# Shaping an antibody around the tail of a LytTR domain

An isoleucine sits at the very tip of this protein, just past a helix, with the starting antibody's two chains gathered around it. Our target is an HTH LytTR-type domain-containing protein from Emticicia. None of these binders has been made or tested, so every structure and binding effect here is a prediction.

The target: MMNTVKILHKKRVFADEIVMLKGNVNYTELHFKNGKKIILAKTLKILYSTFSEHGFFRINRSNAVNIRYLSKTLENYAVVKLVNNVELNVSRRRRKHLKEFIYETTNI

The starting antibody Fv: VH: QVQLKQSGPGLVQPGGSLSITCTVSGFSDGINYDHWVRQSPGKGLEWLGVIEEDGDARYNTPFTSRLSINKDNSKSQVFFKMNSLQSNDTAIYYCARLEIGEEPYKLYWGQGTLVTVSA VL: DIQMTQSPVILSVSPGERVSFSCRASQSVSNYLHWYQQRTNGSPRLLIKYATTLESGIPSRFSGSGSGTDFTLSINSVESEDIADYYCQQSSGSVRTFGAGTKLELK

Predicted complex (target, then binder):
């Protein structure tokens, strides 16, 4: 299954290779499962609009996570832990939406 | 390694209540969902509902008024209670756990509980 | 609710033959279609998830294909241990539903 996303005019990446997006005001870091990072001069908002169709969920102002790489939640969805052992806080208003998104994305 | 053990079996009179306890052992630390499914000659396999790790439950529409799923994480137990049983509720009732984490998504089944509603 | 229709009701094949099970949904379920095996007196066992993904521990002779409304489970070389009932199940709608099943028999 082809899961590439366009990140620049002539550059595409495989969404399933990316664990999370970490935003700053003016740029966003793409964190790959192999530890590689790419920095793009695009806001998290812009990149999230592209990645949201590929199983990414924005958990707070600064972070969107790929649910494929979620290993567990803590404190009733207040914290997510990824397969690379990174722990991230979930904004209070996003916790119910995260819970629903995980359920719908992993439904069997 | 994950094992689900169900209480039972049950004989219920029409209008009575059914309670099944599903005890889970050997589970991982990942996210989990505990589903309930029944199997009857008349309707085959029917999904009844699911409870999430935090105790939030969702029910199949026909059962919302008479089905309650609860859990006690400290005892690794899931409780299924259904009221107002009639003869067409005679079935084998299963609990099943979906685990999400470092291993691929994995679905584990209990052994089933035969429930008979006497005429 | 989304209806799941399985055909045929019974499949009779010789050991070593290829067999296919058909499942049709009354509306698109995308790839949210799963296949189960149930042996006599056993609990259901997940074989294929999301139409094509083999569950861990399931022999590679099992495969799944299809998307939308038409789905197929295949066994490329049937073994005696494969005698069972086979069910498809969708999880696209708010209510999960199962097909009525196909029984696999050996001649």
């Amino acid at each position: 299954m082809m899961n590439t996303v366009k990140i620049l005019h002539k550059k595409r990446v495989f969404a399933d290779e990316i664990v999370m997006l970490k935003g700053n005001v003016n740029y966003t870091e793409l964190h790959f499962k192999n530890g590689k990072k790419i920095i793009l001069a695009k806001t998290l908002k812009i990149l999230y609009s592209t990645f949201s169709e590929h199983g990414f969920f924005r958990i707070n102002r600064s972070n969107a996570v790929n649910i494929r790489y979620l290993s567990k939640t803590l404190e009733n969805y207040a914290v997510v832990k990824l397969v690379n052992n990174v722990e991230l806080n979930v904004s209070r208003r996003r916790r119910k939406h995260l819970k629903e998104f995980i359920y719908e994305t992993t439904n069997i | 390694q994950v094992q689900l053990k169900q209480s039972g079996p049950g004989l219920v009179q029409p209008g009575g209540s059914l309670s099944i306890t599903c005890t889970v052992s050997g589970f991982s630390d990942g996210i989990n969902y505990d589903h309930w499914v029944r199997q009857s000659p008349g309707k085959g396999l029917e999904w009844l509902g699911v409870i999430e790790e935090d105790g939030d439950a969702r029910y199949n529409t026909p059962f919302t008024s008479r089905l309650s799923i609860n859990k006690d994480n400290s005892k690794s137990q899931v409780f299924f209670k259904m009221n107002s049983l009639q003869s067409n509720d005679t079935a084998i009732y299963y609990c099943a756990r979906l685990e999400i984490g470092e291993e691929p998504y994995k679905l584990y089944w209990g052994q089933g509980t035969l429930v008979t509603v006497s005429a | 609710d989304i209806q799941m229709t399985q055909s045929p009701v019974i499949l009779s094949v010789s050991p070593g033959e290829r067999v296919s099970f058909s499942c049709r949904a009354s509306q698109s379920v995308s790839n949210y279609l799963h296949w189960y095996q149930q042996r006599t007196n056993g609990s259901p066992r997940l074989l294929i998830k999301y139409a094509t993904t083999l569950e861990s521990g399931i022999p590679s002779r099992f495969s799944g294909s299809g998307s939308g409304t038409d789905f197929t489970l295949s066994i490329n070389s049937v073994e005696s241990e494969d005698i069972a009932d086979y069910y498809c199940q969708q999880s696209s709608g708010s209510v999960r539903t199962f097909g009525a099943g196909t029984k696999l028999e050996l001649k």

H: and L: mark the antibody's heavy and light chains, and residues without a prefix belong to the target. Numbering runs sequentially along each chain. Each round is compared with the parent sequence, the best design so far.

## Round 1

We begin with H:Tyr33Phe, H:Glu52Thr and L:Asn31Ser. In CDR-H1, the tyrosine rests against Tyr103 and hydrogen-bonds to its backbone. The CDR-H2 glutamate bonds to Tyr77, and the asparagine has no steady partner.

The trio is predicted to be tolerated, and the parent stays. Phenylalanine packs against Ile102, Tyr103 and Thr106, while threonine meets Lys99. Neither lost hydrogen bond seems essential.

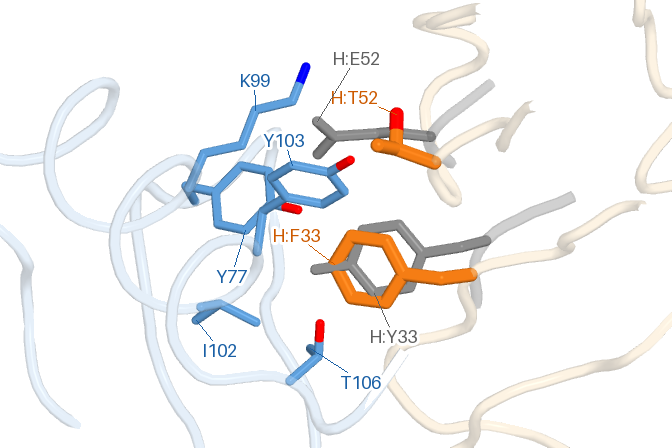
H:Tyr33Phe and H:Glu52Thr near Tyr77, Lys99 and Tyr103, with old side chains gray, new ones orange and target residues blue. In every panel, a dashed line is a polar contact in that particular model; the discussion ignores those that don't recur across predictions.

## Round 2

Next come H:Glu52Tyr, L:Ser91Val and L:Arg96Leu. The glutamate bonds to Tyr77. In CDR-L3, the serine hydrogen-bonds with Asn107, and the arginine with Tyr103 and the Ile108 backbone.

This set is predicted to be severely damaging, and no reliable pose emerges. Valine and leucine side chains cannot hydrogen-bond, which may explain it, though the three swaps are inseparable.

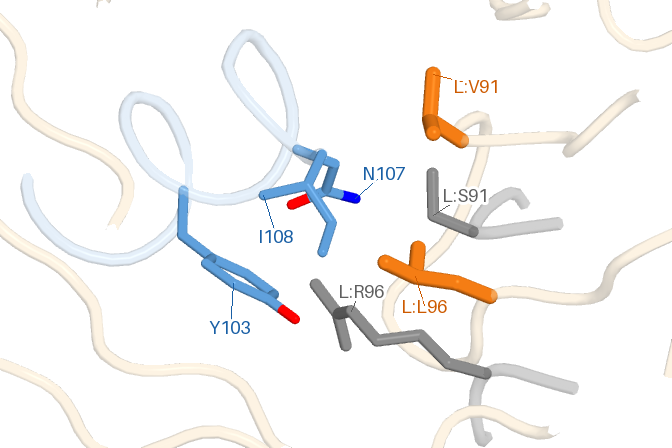
L:Ser91Val and L:Arg96Leu beside Tyr103, Asn107 and Ile108.

## Round 3

Now take H:Asp29Arg, H:Asp54Phe and H:Ile100Gln. The first aspartate grazes Lys72, the second forms a salt bridge with Lys99, and the CDR-H3 isoleucine leans on Thr106.

These are predicted to be tolerated, leaving the parent in place. Arginine finds no lasting partner, phenylalanine lies against Thr73, Leu74, Asn76 and Tyr77, and glutamine bonds to the Ile67 backbone. New contacts perhaps offset the old.

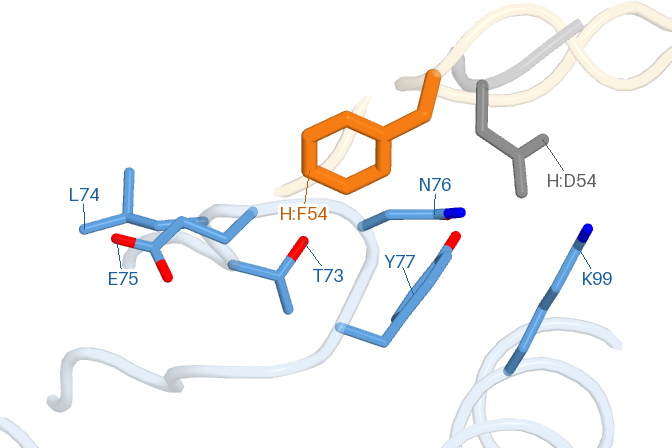
H:Asp54Phe with Lys99 and the stretch from Thr73 to Tyr77.

## Round 4

Here is a single swap, L:Ser91Arg. The serine hydrogen-bonds with Asn107 and touches Ile108.

It is predicted to be advantageous, giving us a new parent sequence. Arginine still touches both residues, but also reaches Glu104, forming a salt bridge and a bond to its backbone. Nearby, H:His35 gains a bond to Asn107. A long, positive side chain probably suits the acidic residue and exposed carbonyls at the helix's end.

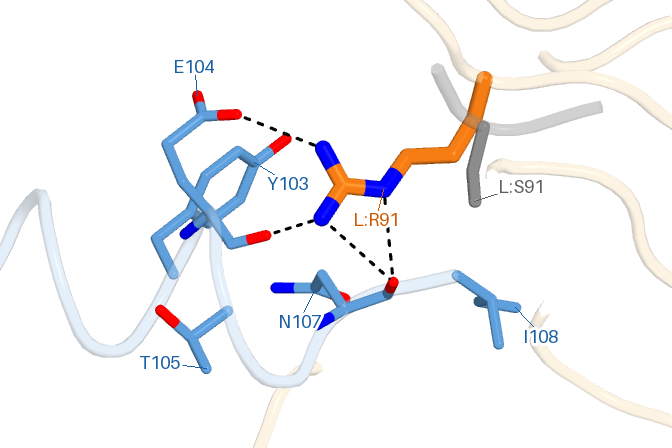
L:Ser91Arg with Glu104, Asn107 and Ile108.

## Round 5

We try H:Tyr33Asn, where the ring now packs against Tyr103 and Asn107.

The swap is predicted to be strongly damaging. Asparagine hydrogen-bonds to Asn107 but loses Tyr103. Since phenylalanine was accommodated earlier, the aromatic surface is likely what counts.

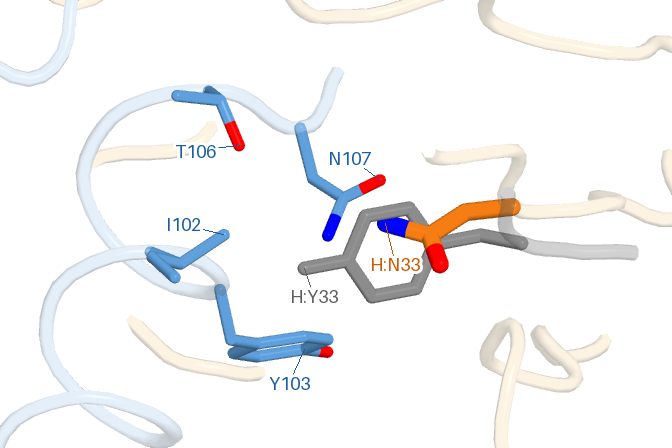
H:Tyr33Asn near Tyr103 and Asn107.

## Round 6

Consider H:Arg58Ser, L:Gln89Glu and L:Arg96Tyr. H:Arg58 pairs with Glu100 and touches Tyr103. Both light-chain residues bond to the Ile108 backbone, and L:Arg96 also bonds to Tyr103.

Together they are predicted to be badly damaging, and the binder cannot be placed with confidence. Removing two positive charges and adding a negative one plausibly clashes with Glu100 and the chain's terminal carboxylate.

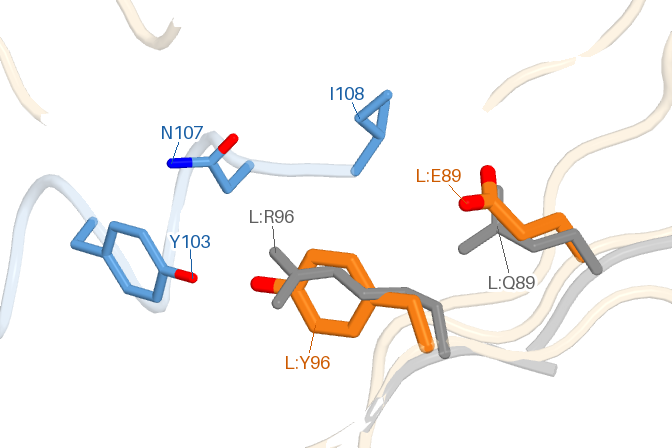
L:Arg96Tyr and L:Gln89Glu, laid onto the parent's pose, near Tyr103, Asn107 and Ile108.

## Round 7

The swaps are H:Ile31Leu, H:Tyr33Phe and H:Gly101Ala. The isoleucine nestles among Leu70, Lys72, Thr73 and Ile102. The tyrosine covers Tyr103 and Asn107, and the glycine brushes Leu70, Ser71 and Val83.

The combination is predicted to be damaging. Phenylalanine keeps the ring contacts, but leucine shifts toward Tyr77, retaining only Ile102, and alanine adds nothing. Altered branching at H:31 or lost glycine flexibility could be responsible.

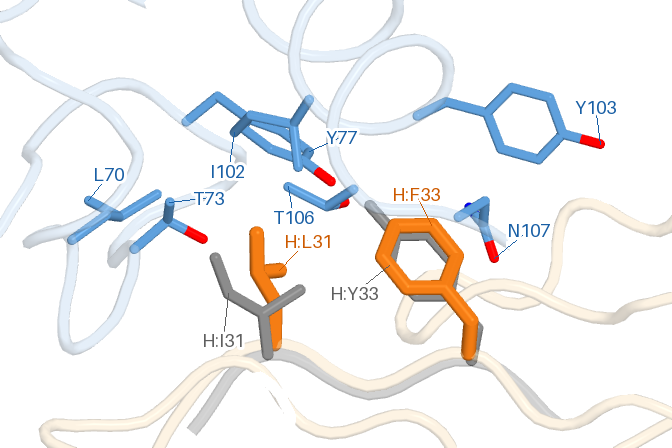
H:Ile31Leu and H:Tyr33Phe with Leu70, Tyr77, Ile102 and Tyr103.

## Round 8

On to H:Val50Trp and H:Leu107Met. The valine touches Tyr103, and the leucine touches Ile108.

This pair is predicted to be heavily damaging and yields no dependable pose. Tryptophan may be too bulky beside Tyr103, although methionine could share the blame.

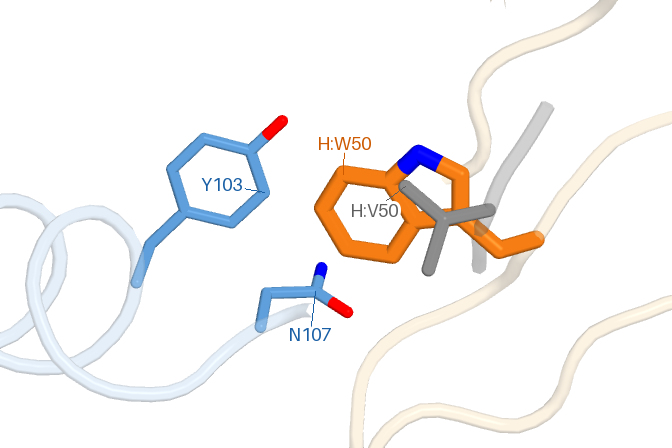
H:Val50Trp next to Tyr103 and Asn107.

## Round 9

Now we have H:Ile31Thr, H:Gly101Lys and L:Arg91Lys. The isoleucine packs around Leu70, the glycine skims Ser71, and the arginine pairs with Glu104.

Their joint effect is predicted to be damaging. Threonine trades packing for hydrogen bonds to Thr73, and H:Lys101 bonds to Ser71 through its backbone. L:Lys91 bonds to the target's backbone but misses the salt bridge. Apparently the added bonds do not repay those losses.

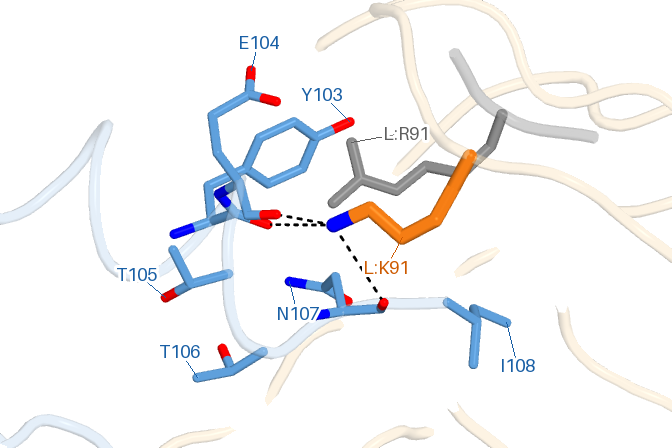
L:Arg91Lys with Tyr103, Glu104 and Asn107.

## Round 10

Take H:Glu52Phe with H:Tyr105Pro. The glutamate now only brushes Tyr77, Lys99 and Tyr103, while the tyrosine rests on Thr106.

The pair is predicted to be advantageous and becomes the parent sequence. Phenylalanine packs against Lys99 and Tyr103, and proline makes no steady contact. A ring covering lysine's hydrocarbon stem is a plausible gain, but proline might also help by shaping the loop.

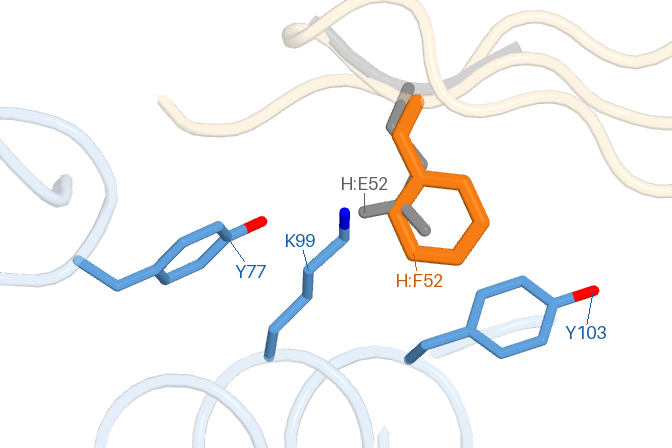
H:Glu52Phe among Tyr77, Lys99 and Tyr103.

## Round 11

Here we make H:Asp56Glu, H:Leu98Asn and L:His34Ile. The aspartate packs and pairs with Lys99, the leucine touches Asn107, and the histidine touches Ile108.

These swaps are predicted to be very damaging. Glutamate keeps the salt bridge without the packing, asparagine bonds to the Asn107 backbone, and isoleucine meets Asn107 instead of Ile108. H:His35 loses its bond to Asn107, suggesting that the tail sits less well.

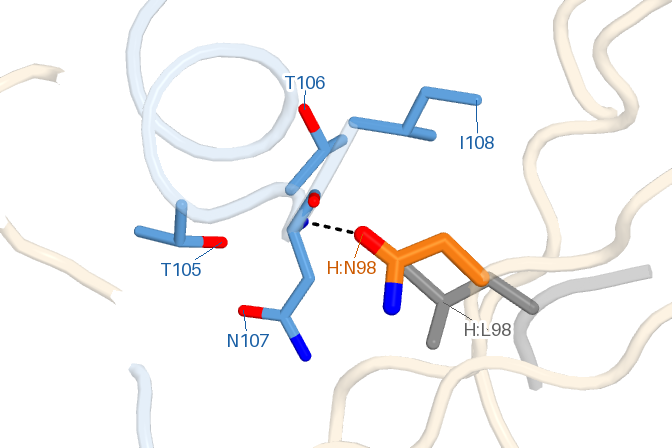
H:Leu98Asn beside Thr106, Asn107 and Ile108.

## Round 12

We turn to H:His35Thr alone. This CDR-H1 histidine hydrogen-bonds to Asn107.

The change is predicted to be severely damaging. Threonine, probably too short, loses touch with the target, and H:Tyr33 comes away from Asn107. A new bond from L:Arg96 to Asn107 evidently cannot compensate.

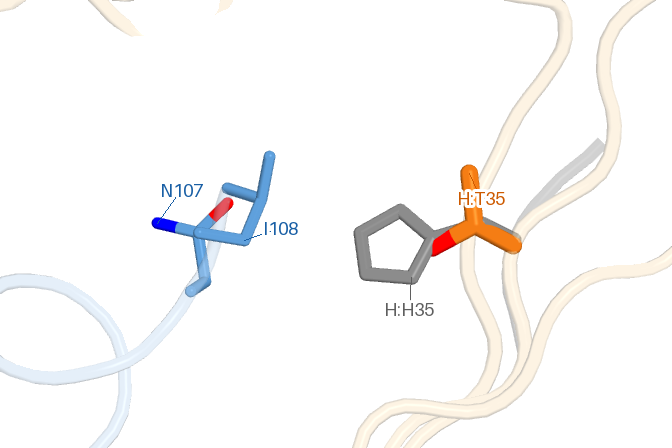
H:His35Thr with Asn107 and Ile108.

## Round 13

L:Asn31Ser returns by itself, at a CDR-L1 position with no steady target contact.

It is predicted to be tolerated, and the parent is unchanged. Serine has no partner either, presumably because it lies outside the interface.

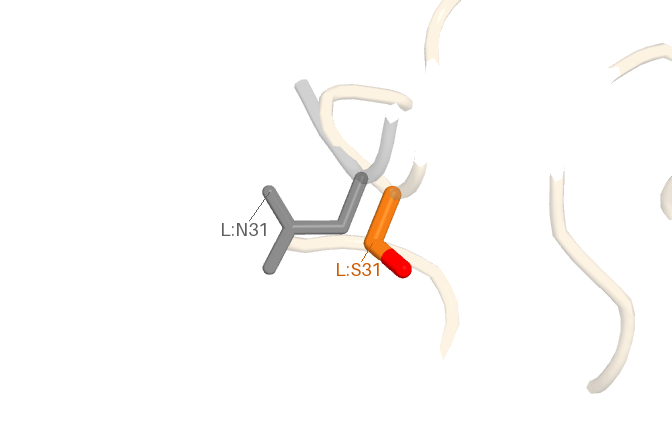
L:Asn31Ser, with no target residue close enough to draw.

## Round 14

Next are H:Ile31Ser and H:Tyr33Asp. The isoleucine lies against Leu70 and Lys72, and the tyrosine against Tyr103 and Asn107.

The two are predicted to be deeply damaging, with no credible pose. Small polar side chains likely cannot replace that packing, echoing round 5.

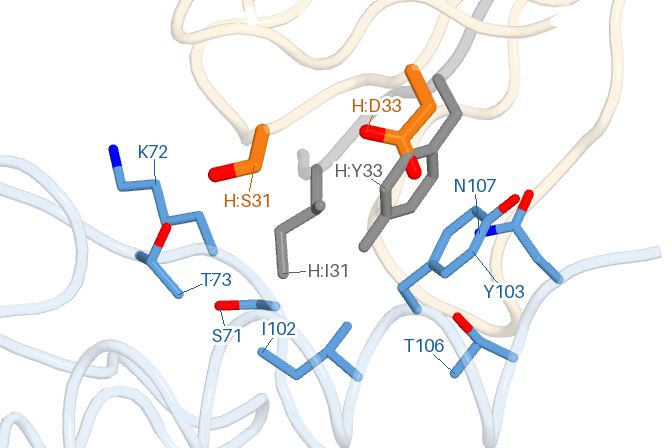
H:Ile31Ser and H:Tyr33Asp, laid onto the parent's pose, near Lys72, Tyr103 and Asn107.

## Round 15

Three swaps fall in CDR-H3: H:Leu98Asn, H:Pro104Leu and H:Pro105Phe. The leucine touches Asn107, and neither proline has a steady partner.

The set is predicted to be advantageous, and we keep it. Asparagine bonds to the backbones of Thr106 and Ile108, leucine packs against Arg68, and phenylalanine covers Thr106 and Ile108. H:Glu102 also gains a salt bridge with Lys33. The loop seems to fit more closely overall, but no single swap earns the credit: the same asparagine appeared in round 11's damaging set.

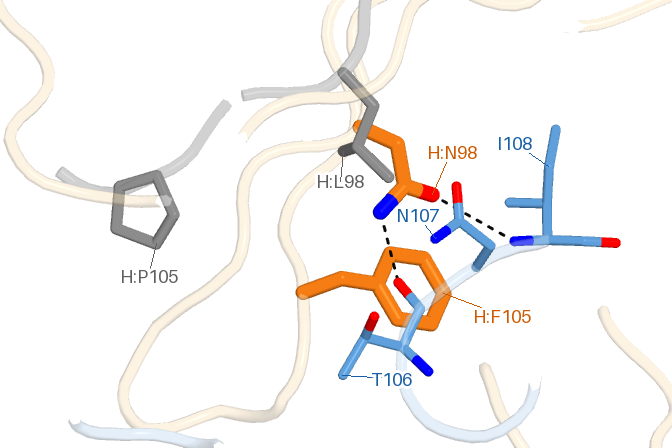
H:Leu98Asn and H:Pro105Phe around Thr106, Asn107 and Ile108.

## What this target wants

Round 15 gives the best design, predicted with a confident interface to be far better than the start. It carries L:Ser91Arg, H:Glu52Phe, H:Leu98Asn, H:Pro104Leu and, by way of proline, H:Tyr105Phe.

Its sequence: VH: QVQLKQSGPGLVQPGGSLSITCTVSGFSDGINYDHWVRQSPGKGLEWLGVIFEDGDARYNTPFTSRLSINKDNSKSQVFFKMNSLQSNDTAIYYCARNEIGEELFKLYWGQGTLVTVSA VL: DIQMTQSPVILSVSPGERVSFSCRASQSVSNYLHWYQQRTNGSPRLLIKYATTLESGIPSRFSGSGSGTDFTLSINSVESEDIADYYCQQRSGSVRTFGAGTKLELK

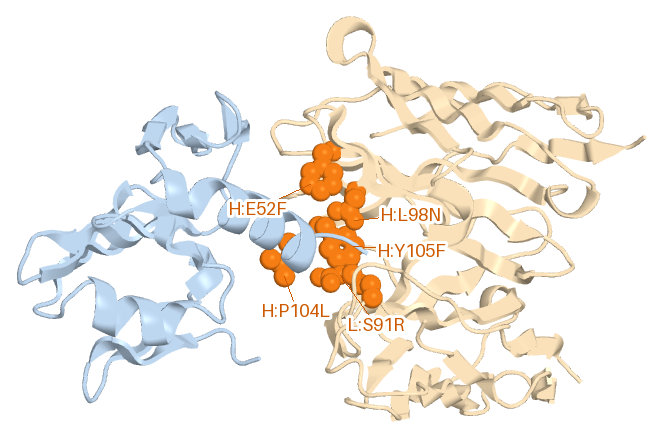
The final complex, target pale blue and binder pale orange, with side chains that differ from the start as orange spheres.

The predictions favor a binder that encloses the target's last helix and tail. Single swaps make the firmest case: arginine at L:91 for Glu104, histidine at H:35 for Asn107, and an aromatic ring at H:33 for Tyr103.

Grouped swaps offer softer support for phenylalanine at H:52 over Lys99, a compact H:Val50 beside Tyr103, and H:Ile31 against Leu70. Around Ile108, the models favor hydrogen-bond donors at L:89, L:96 and H:98, with hydrophobic cover from H:105 and H:107.

They argue against small polar residues at H:33, shortening H:35, and probably against stripping positive charge from CDR-L3. An extra hydrogen bond is not expected to rescue a swap that gives up good packing.